The nanobody covers a patch of the bacterial cell division protein ZapA where two short helical stretches and their neighbouring loops present a mix of hydrophobic, aromatic and acidic side chains. All structures and binding effects here come from computer modelling, with nothing measured in the lab.

Target sequence: MCIKTSLNIIEEKLIGENSIPIKIHVGSGVDEDDYLLLRKAILHAIEYYQDKKEVPKKLALAFVNISNYFFISKDSPYSEKEMIMIENIGNELSELGEKLFS

Starting nanobody: EVQLVESGGGLVQPGGSLRLSCAASGGTFSTMILGWFRQAPGKEREFVAAIFVRNGLTAYADSVKGRFTISADNSKNTAYLQMNSLKPEDTAVYYCAKFNFGRGLDWGQGTLVTVSS

In silico complex, binder last:
Amino acid sequence: MCIKTSLNIIEEKLIGENSIPIKIHVGSGVDEDDYLLLRKAILHAIEYYQDKKEVPKKLALAFVNISNYFFISKDSPYSEKEMIMIENIGNELSELGEKLFS
Amino acid sequence: EVQLVESGGGLVQPGGSLRLSCAASGGTFSTMILGWFRQAPGKEREFVAAIFVRNGLTAYADSVKGRFTISADNSKNTAYLQMNSLKPEDTAVYYCAKFNFGRGLDWGQGTLVTVSS
């Protein structure tokens, strides 16, 4: 998988119009296939950038708002189990972002 | 600040239809995620339906799938809830809401729907 493909997946699944956060906030739940693809792309980016001094600004911007993207109000359409899953995904993405930019 | 004004509630017989409107102002309508919630007497507020105006992505509660349709009209800055095949258990105050990243929801004032013989 080339890095350009991974960066496109990250943009599409984190900040695009059919991204994981948009689907969550509409009430459609978590698309688990999208999340698996996103995680693979981020892991590839971590490996690719681990010996680099710079990252694309677009990549950094995708991670800046993770806490906002995965914040779920108590008035949401989700069960407690679903809210825990969404929170866990947000936490995992934050941890991956820390690895990516360290 | 976003303002949401619901209308279209009323009394209807079982099996009837009603269309609710939610006029939105104070933001960019085409980028909004708007939804409907309802609260029956003595019950907690529950999700009914939502739409991402920009691309028409929708979601529905299981209890209303096939009977209710959410839509949006960008030219009127208004979202609609078409309610068909209404049942007494659909009786509730219906609230329009705007979903916000990183914050809770913005709410309208509510419109009462009563389904009764």

Numbering runs sequentially along each chain, without antibody conventions. Edits are always to the binder, and each variant is built on and compared with the template, the best design so far.

The first variant changes Arg54 to Phe, Leu57 to Tyr and Ala59 to His in CDR2, and ranks worse. In the template, Arg54 forms a salt bridge with ZapA's Glu17, while Leu57 and Ala59 lie against its Val26. The variant cannot be placed reliably, perhaps because the charge pair is gone and larger rings crowd the valine.

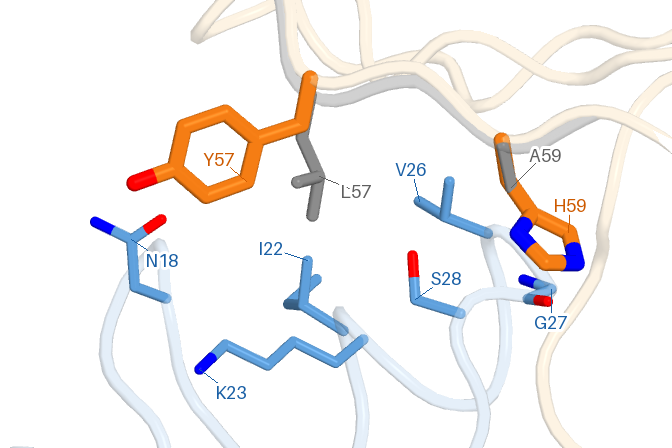
Ala59 to His and Leu57 to Tyr, overlaid on the template's pose near ZapA's Lys23, Val26 and Gly27, with old side chains gray, new ones orange and target residues blue. Here and below, any dashes link polar atoms that lie close in one sampled model; the description keeps to bonds found in a majority of the models.

Gly102 to Asn with Gly104 to Thr, both in CDR3, is predicted to diminish binding. Gly102 makes a backbone-to-backbone hydrogen bond with target Asn68, and Gly104 only grazes the surface. The new pose is uncertain, but glycine allows backbone angles that this loop may need.

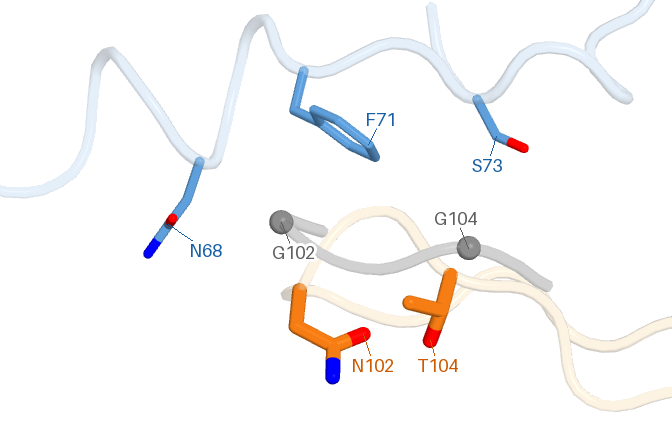
Gly102 to Asn and Gly104 to Thr, overlaid near target Asn68, Phe71 and Ser73.

Ile33 to Phe, Ala50 to Val and Phe101 to Ala together give a predicted loss. Ile33 in CDR1 and Ala50 in CDR2 both meet target Val26, where extra bulk may not fit. Phe101 in CDR3 rests against the target's Pro21, Ile22, His25 and Tyr69, a surface alanine could hardly cover. No dependable pose emerges.

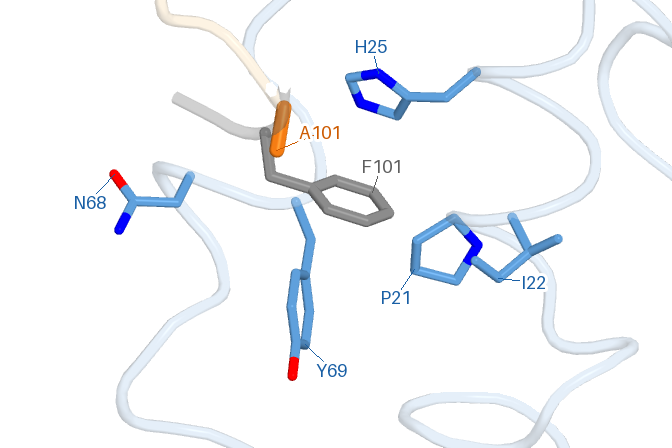
Phe101 to Ala, overlaid near target Pro21, Ile22, His25 and Tyr69.

Changing Asn55 to Asp and Thr58 to Ser in CDR2 is expected to hurt. Asn55 hydrogen-bonds to ZapA's Asn18 and the backbone of Glu17, whereas Thr58 is peripheral. The variant's placement is unclear, but aspartate cannot donate hydrogen bonds as the amide does, and it puts negative charge near a glutamate.

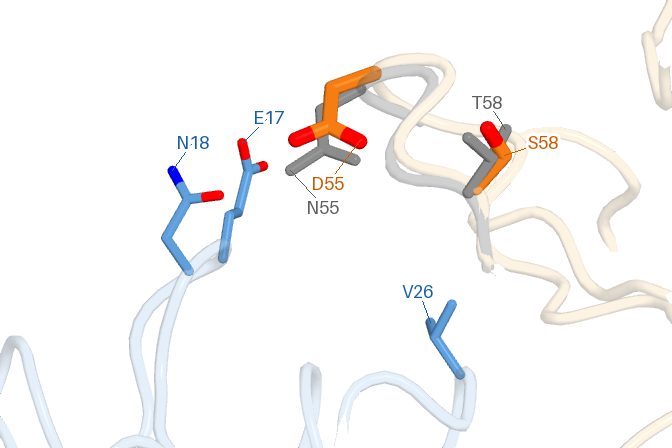
Asn55 to Asp and Thr58 to Ser, overlaid near target Glu17, Asn18 and Val26.

With Thr58 to Ser and Gly102 to Lys, the nanobody is predicted to bind worse and has no settled pose. Since Thr58 makes so little contact, suspicion falls on lysine, which may disturb the backbone's approach to target Asn68.

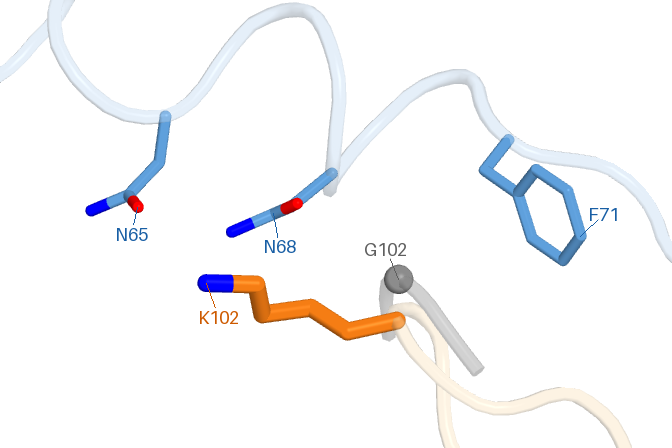
Gly102 to Lys, overlaid near target Asn65, Asn68 and Phe71.

A CDR3 variant with Phe99 to Tyr, Phe101 to Ile and Leu105 to Gly ranks worse. Phe99 leans on target Pro77, and Leu105 merely brushes the same loop. The new contacts are unresolved, though branched isoleucine may be a poor substitute for the broad, flat ring at 101.

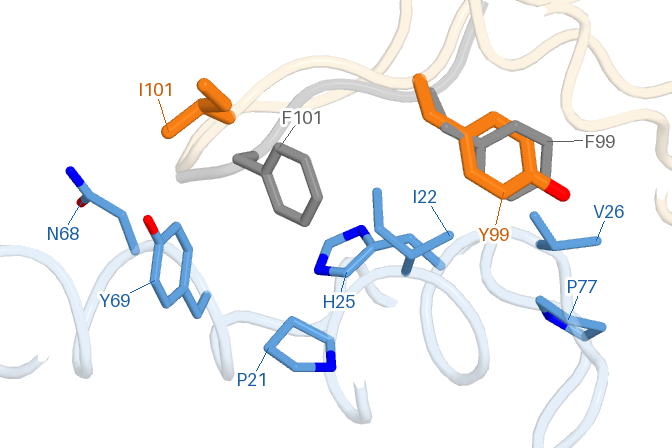
Phe101 to Ile and Phe99 to Tyr, overlaid near target Ile22, His25, Tyr69 and Pro77.

Arg54 to Gly, Thr58 to Ser and Phe99 to Ile are predicted to diminish binding. Glycine removes the side chain that pairs with target Glu17, and isoleucine replaces the ring beside Pro77. With the pose in doubt, either could be responsible.

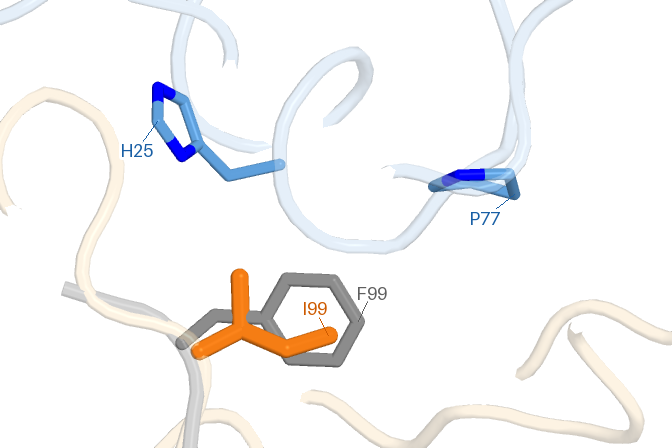
Phe99 to Ile, overlaid near target His25 and Pro77.

Asn55 to Phe plus Leu57 to Phe brings a predicted loss. A phenyl ring cannot reproduce Asn55's hydrogen bonds, and it may fit less well than Leu57 against the target's Lys23 and Val26. The model finds no convincing arrangement for the complex.

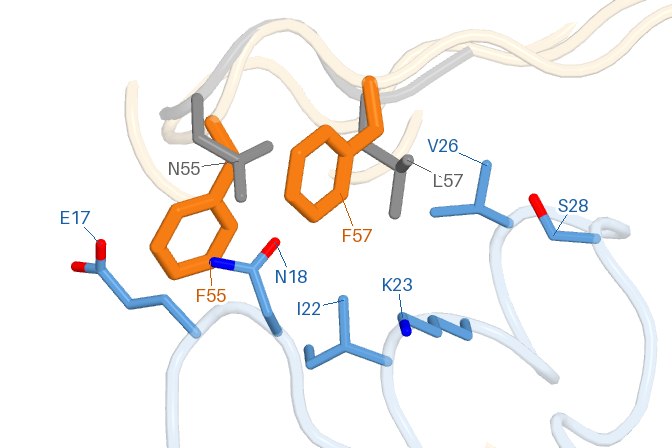
Leu57 to Phe and Asn55 to Phe, overlaid near target Glu17, Asn18, Lys23 and Val26.

The combination of Ile33 to Val, Ala59 to Glu and Gly102 to Asn ranks worse, without a trustworthy pose. Valine offers less surface to the target's His25 and Val26, and glutamate brings charge to a snug contact with Val26 and Gly27. Either could add to the cost of replacing the glycine.

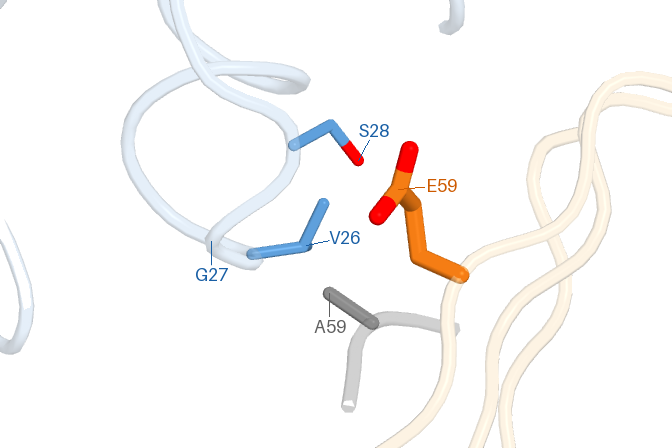
Ala59 to Glu beside target Val26, Gly27 and Ser28.

Arg54 to Asn, Phe101 to Asp and Arg103 to Gln are expected to hurt. Arg103 only skims target Phe71, but the other edits remove the partner charge for Glu17 and put an acid where a hydrophobic ring sits. Both are plausible costs, although the binding mode is undetermined.

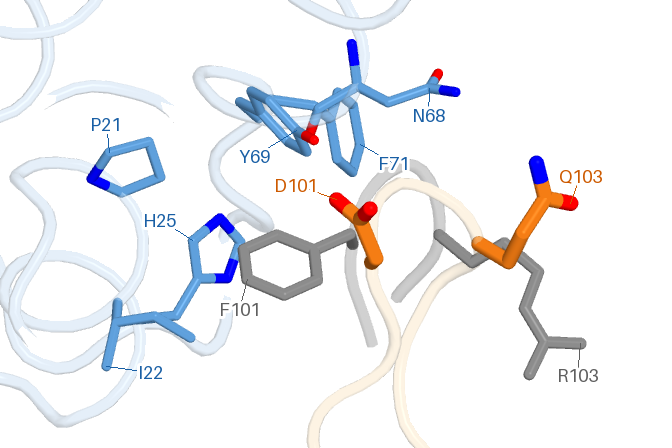
Phe101 to Asp and Arg103 to Gln, overlaid near target Ile22, His25, Tyr69 and Phe71.

Swapping Phe52 to Asn and Leu57 to Val gives a design predicted to bind worse. Phe52 in CDR2 lies across the target's Glu17 and Ile22. Both replacements are smaller and may leave gaps, but the pose is too uncertain to show this.

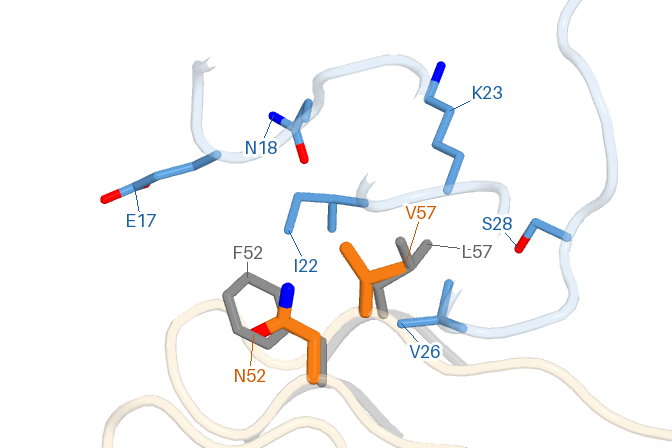
Leu57 to Val and Phe52 to Asn beside target Glu17, Ile22, Lys23 and Val26.

Leu57 to Met with Phe101 to Ser ranks worse and yields no reliable complex. Methionine keeps a hydrophobic chain for target Val26, so the likelier cause is small, polar serine replacing the ring against Ile22 and Tyr69.

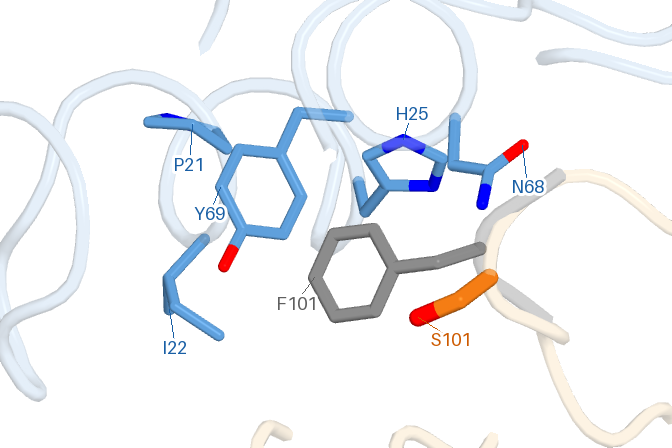
Phe101 to Ser, overlaid near target Pro21, Ile22, His25 and Tyr69.

Phe52 to Tyr with Phe99 to Lys is predicted to boost binding greatly, and this variant becomes the template. Tyr52 keeps the ring's contacts with target Glu17 and Ile22. Lys99 gives up Pro77 to lie along His25 and hydrogen-bond to its backbone, as a long chain tipped with an amine can. That bond may explain the gain, but neither edit is tested alone.

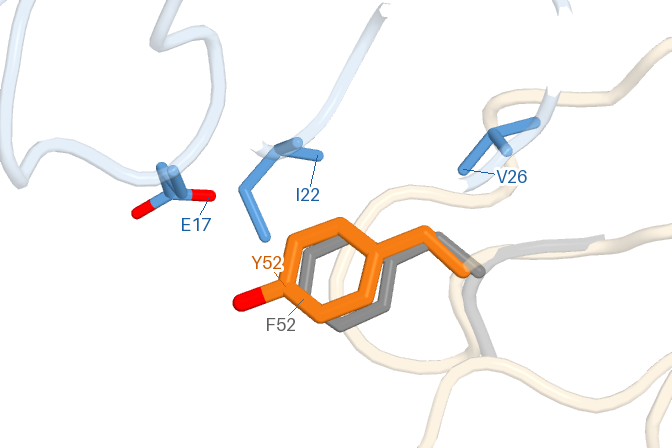
Phe52 to Tyr beside target Glu17, Ile22 and Val26.

On this template, Lys99 to Arg, Phe101 to Leu and Arg103 to His give a predicted loss. Arg99 keeps the backbone bond to target His25 and adds another to Asp75, while His103 makes no lasting contact. Leu101 retains only His25, losing Pro21, Ile22, Asn68 and Tyr69. The lost packing probably outweighs the added bond.

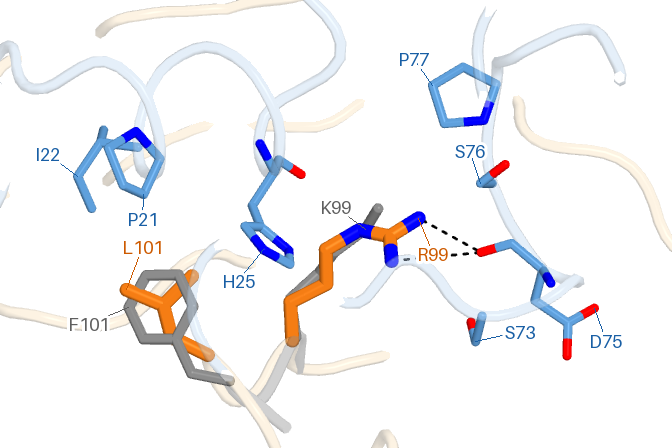
Phe101 to Leu and Lys99 to Arg beside target Pro21, Ile22, His25 and Asp75.

Tyr52 to Phe with Phe101 to Asn ranks far worse, and the pose becomes unreliable. Phe52 makes the same contacts as tyrosine in the starting design, which points toward the polar amide at 101 as the larger problem. A contribution from the missing hydroxyl remains possible.

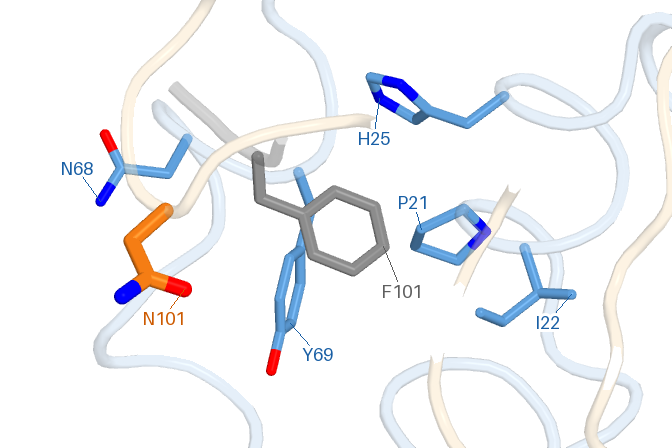
Phe101 to Asn, overlaid near target Pro21, Ile22, His25 and Tyr69.

Arg54 to Trp, Asn55 to Pro and Phe101 to Tyr are predicted to diminish binding sharply. Proline cannot supply the hydrogen bonds to ZapA's Glu17 and Asn18, and with tryptophan it may distort CDR2. No credible pose results, so it is unclear whether position 101 tolerates a hydroxyl.

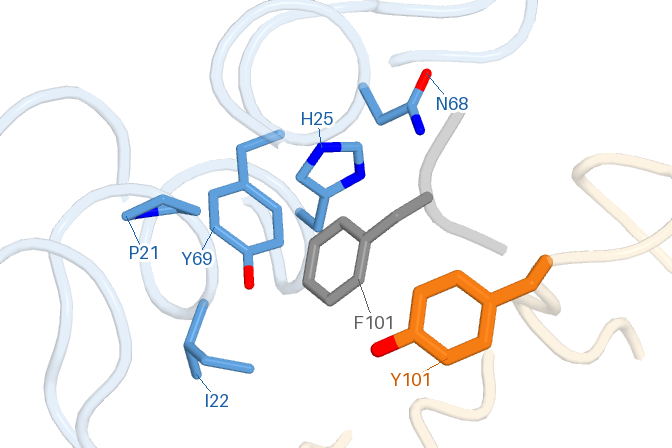
Phe101 to Tyr, overlaid near target Pro21, Ile22, His25 and Tyr69.

Leu57 to Gln with Gly102 to Ile is expected to hurt. Gln57 trades packing on the target's Lys23 and Val26 for hydrogen bonds to Asn18 and the Glu17 backbone. Ile102 loses the backbone bond to Asn68. Elsewhere, Lys99 loses its bond to target His25 and Phe101 leaves Pro21 and Ile22, suggesting that CDR3 shifts out of place.

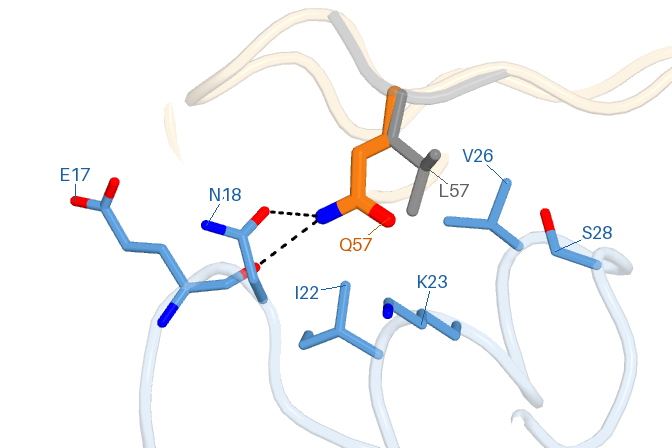
Leu57 to Gln beside target Glu17, Asn18, Lys23 and Val26.

Asn100 to Tyr, Arg103 to Pro and Leu105 to Val, all in CDR3, are predicted to boost binding and are carried forward. Tyr100, like the asparagine, only grazes target His25, and Val105 has no steady contact. Pro103 settles against target Phe71, which arginine hardly reaches. Proline stacks well on aromatic rings and may also stiffen the loop, though the credit cannot be divided among these edits.

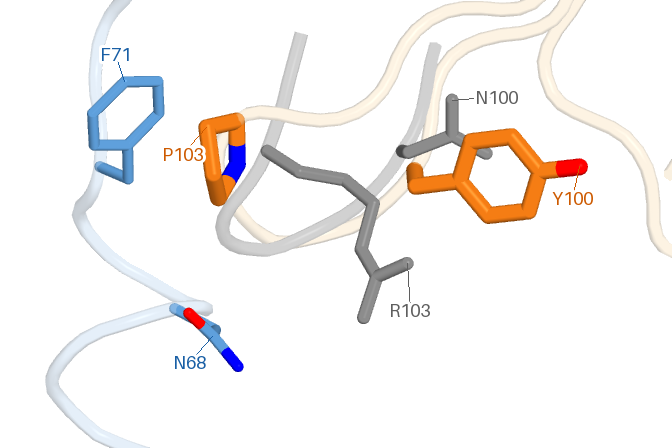
Arg103 to Pro and Asn100 to Tyr beside target Asn68 and Phe71.

The best design overall carries Phe52 to Tyr, Phe99 to Lys, Asn100 to Tyr, Arg103 to Pro and Leu105 to Val. It ranks far better than the start, and its interface is modelled with confidence.

Final nanobody: EVQLVESGGGLVQPGGSLRLSCAASGGTFSTMILGWFRQAPGKEREFVAAIYVRNGLTAYADSVKGRFTISADNSKNTAYLQMNSLKPEDTAVYYCAKKYFGPGVDWGQGTLVTVSS

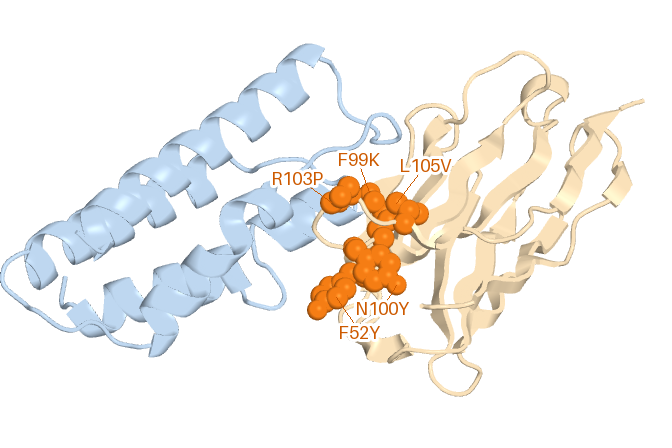
The final complex, with ZapA pale blue, the nanobody pale orange and side chains that differ from the start as orange spheres.

Every variant combines edits, so preferences at single positions are inferences. In CDR3, the predictions favor Phe101 against ZapA's Pro21, Ile22, His25 and Tyr69, Lys99 reaching the His25 backbone, Gly102 bonding to Asn68 and Pro103 on Phe71. Around target Val26 they favor the aliphatic set of Ile33, Ala50, Leu57 and Ala59. Near target Glu17 and Asn18 they favor an aromatic ring at 52, a positive charge at 54 and an amide at 55. The framework completes the modelled interface, with Phe47 on target Pro77, Phe37 and Trp107 against Asp75, and Arg45 forming a salt bridge to that aspartate.

The predictions argue against smaller or polar residues at 101, side chains at 102, extra bulk or charge around target Val26, and giving up existing packing for new hydrogen bonds.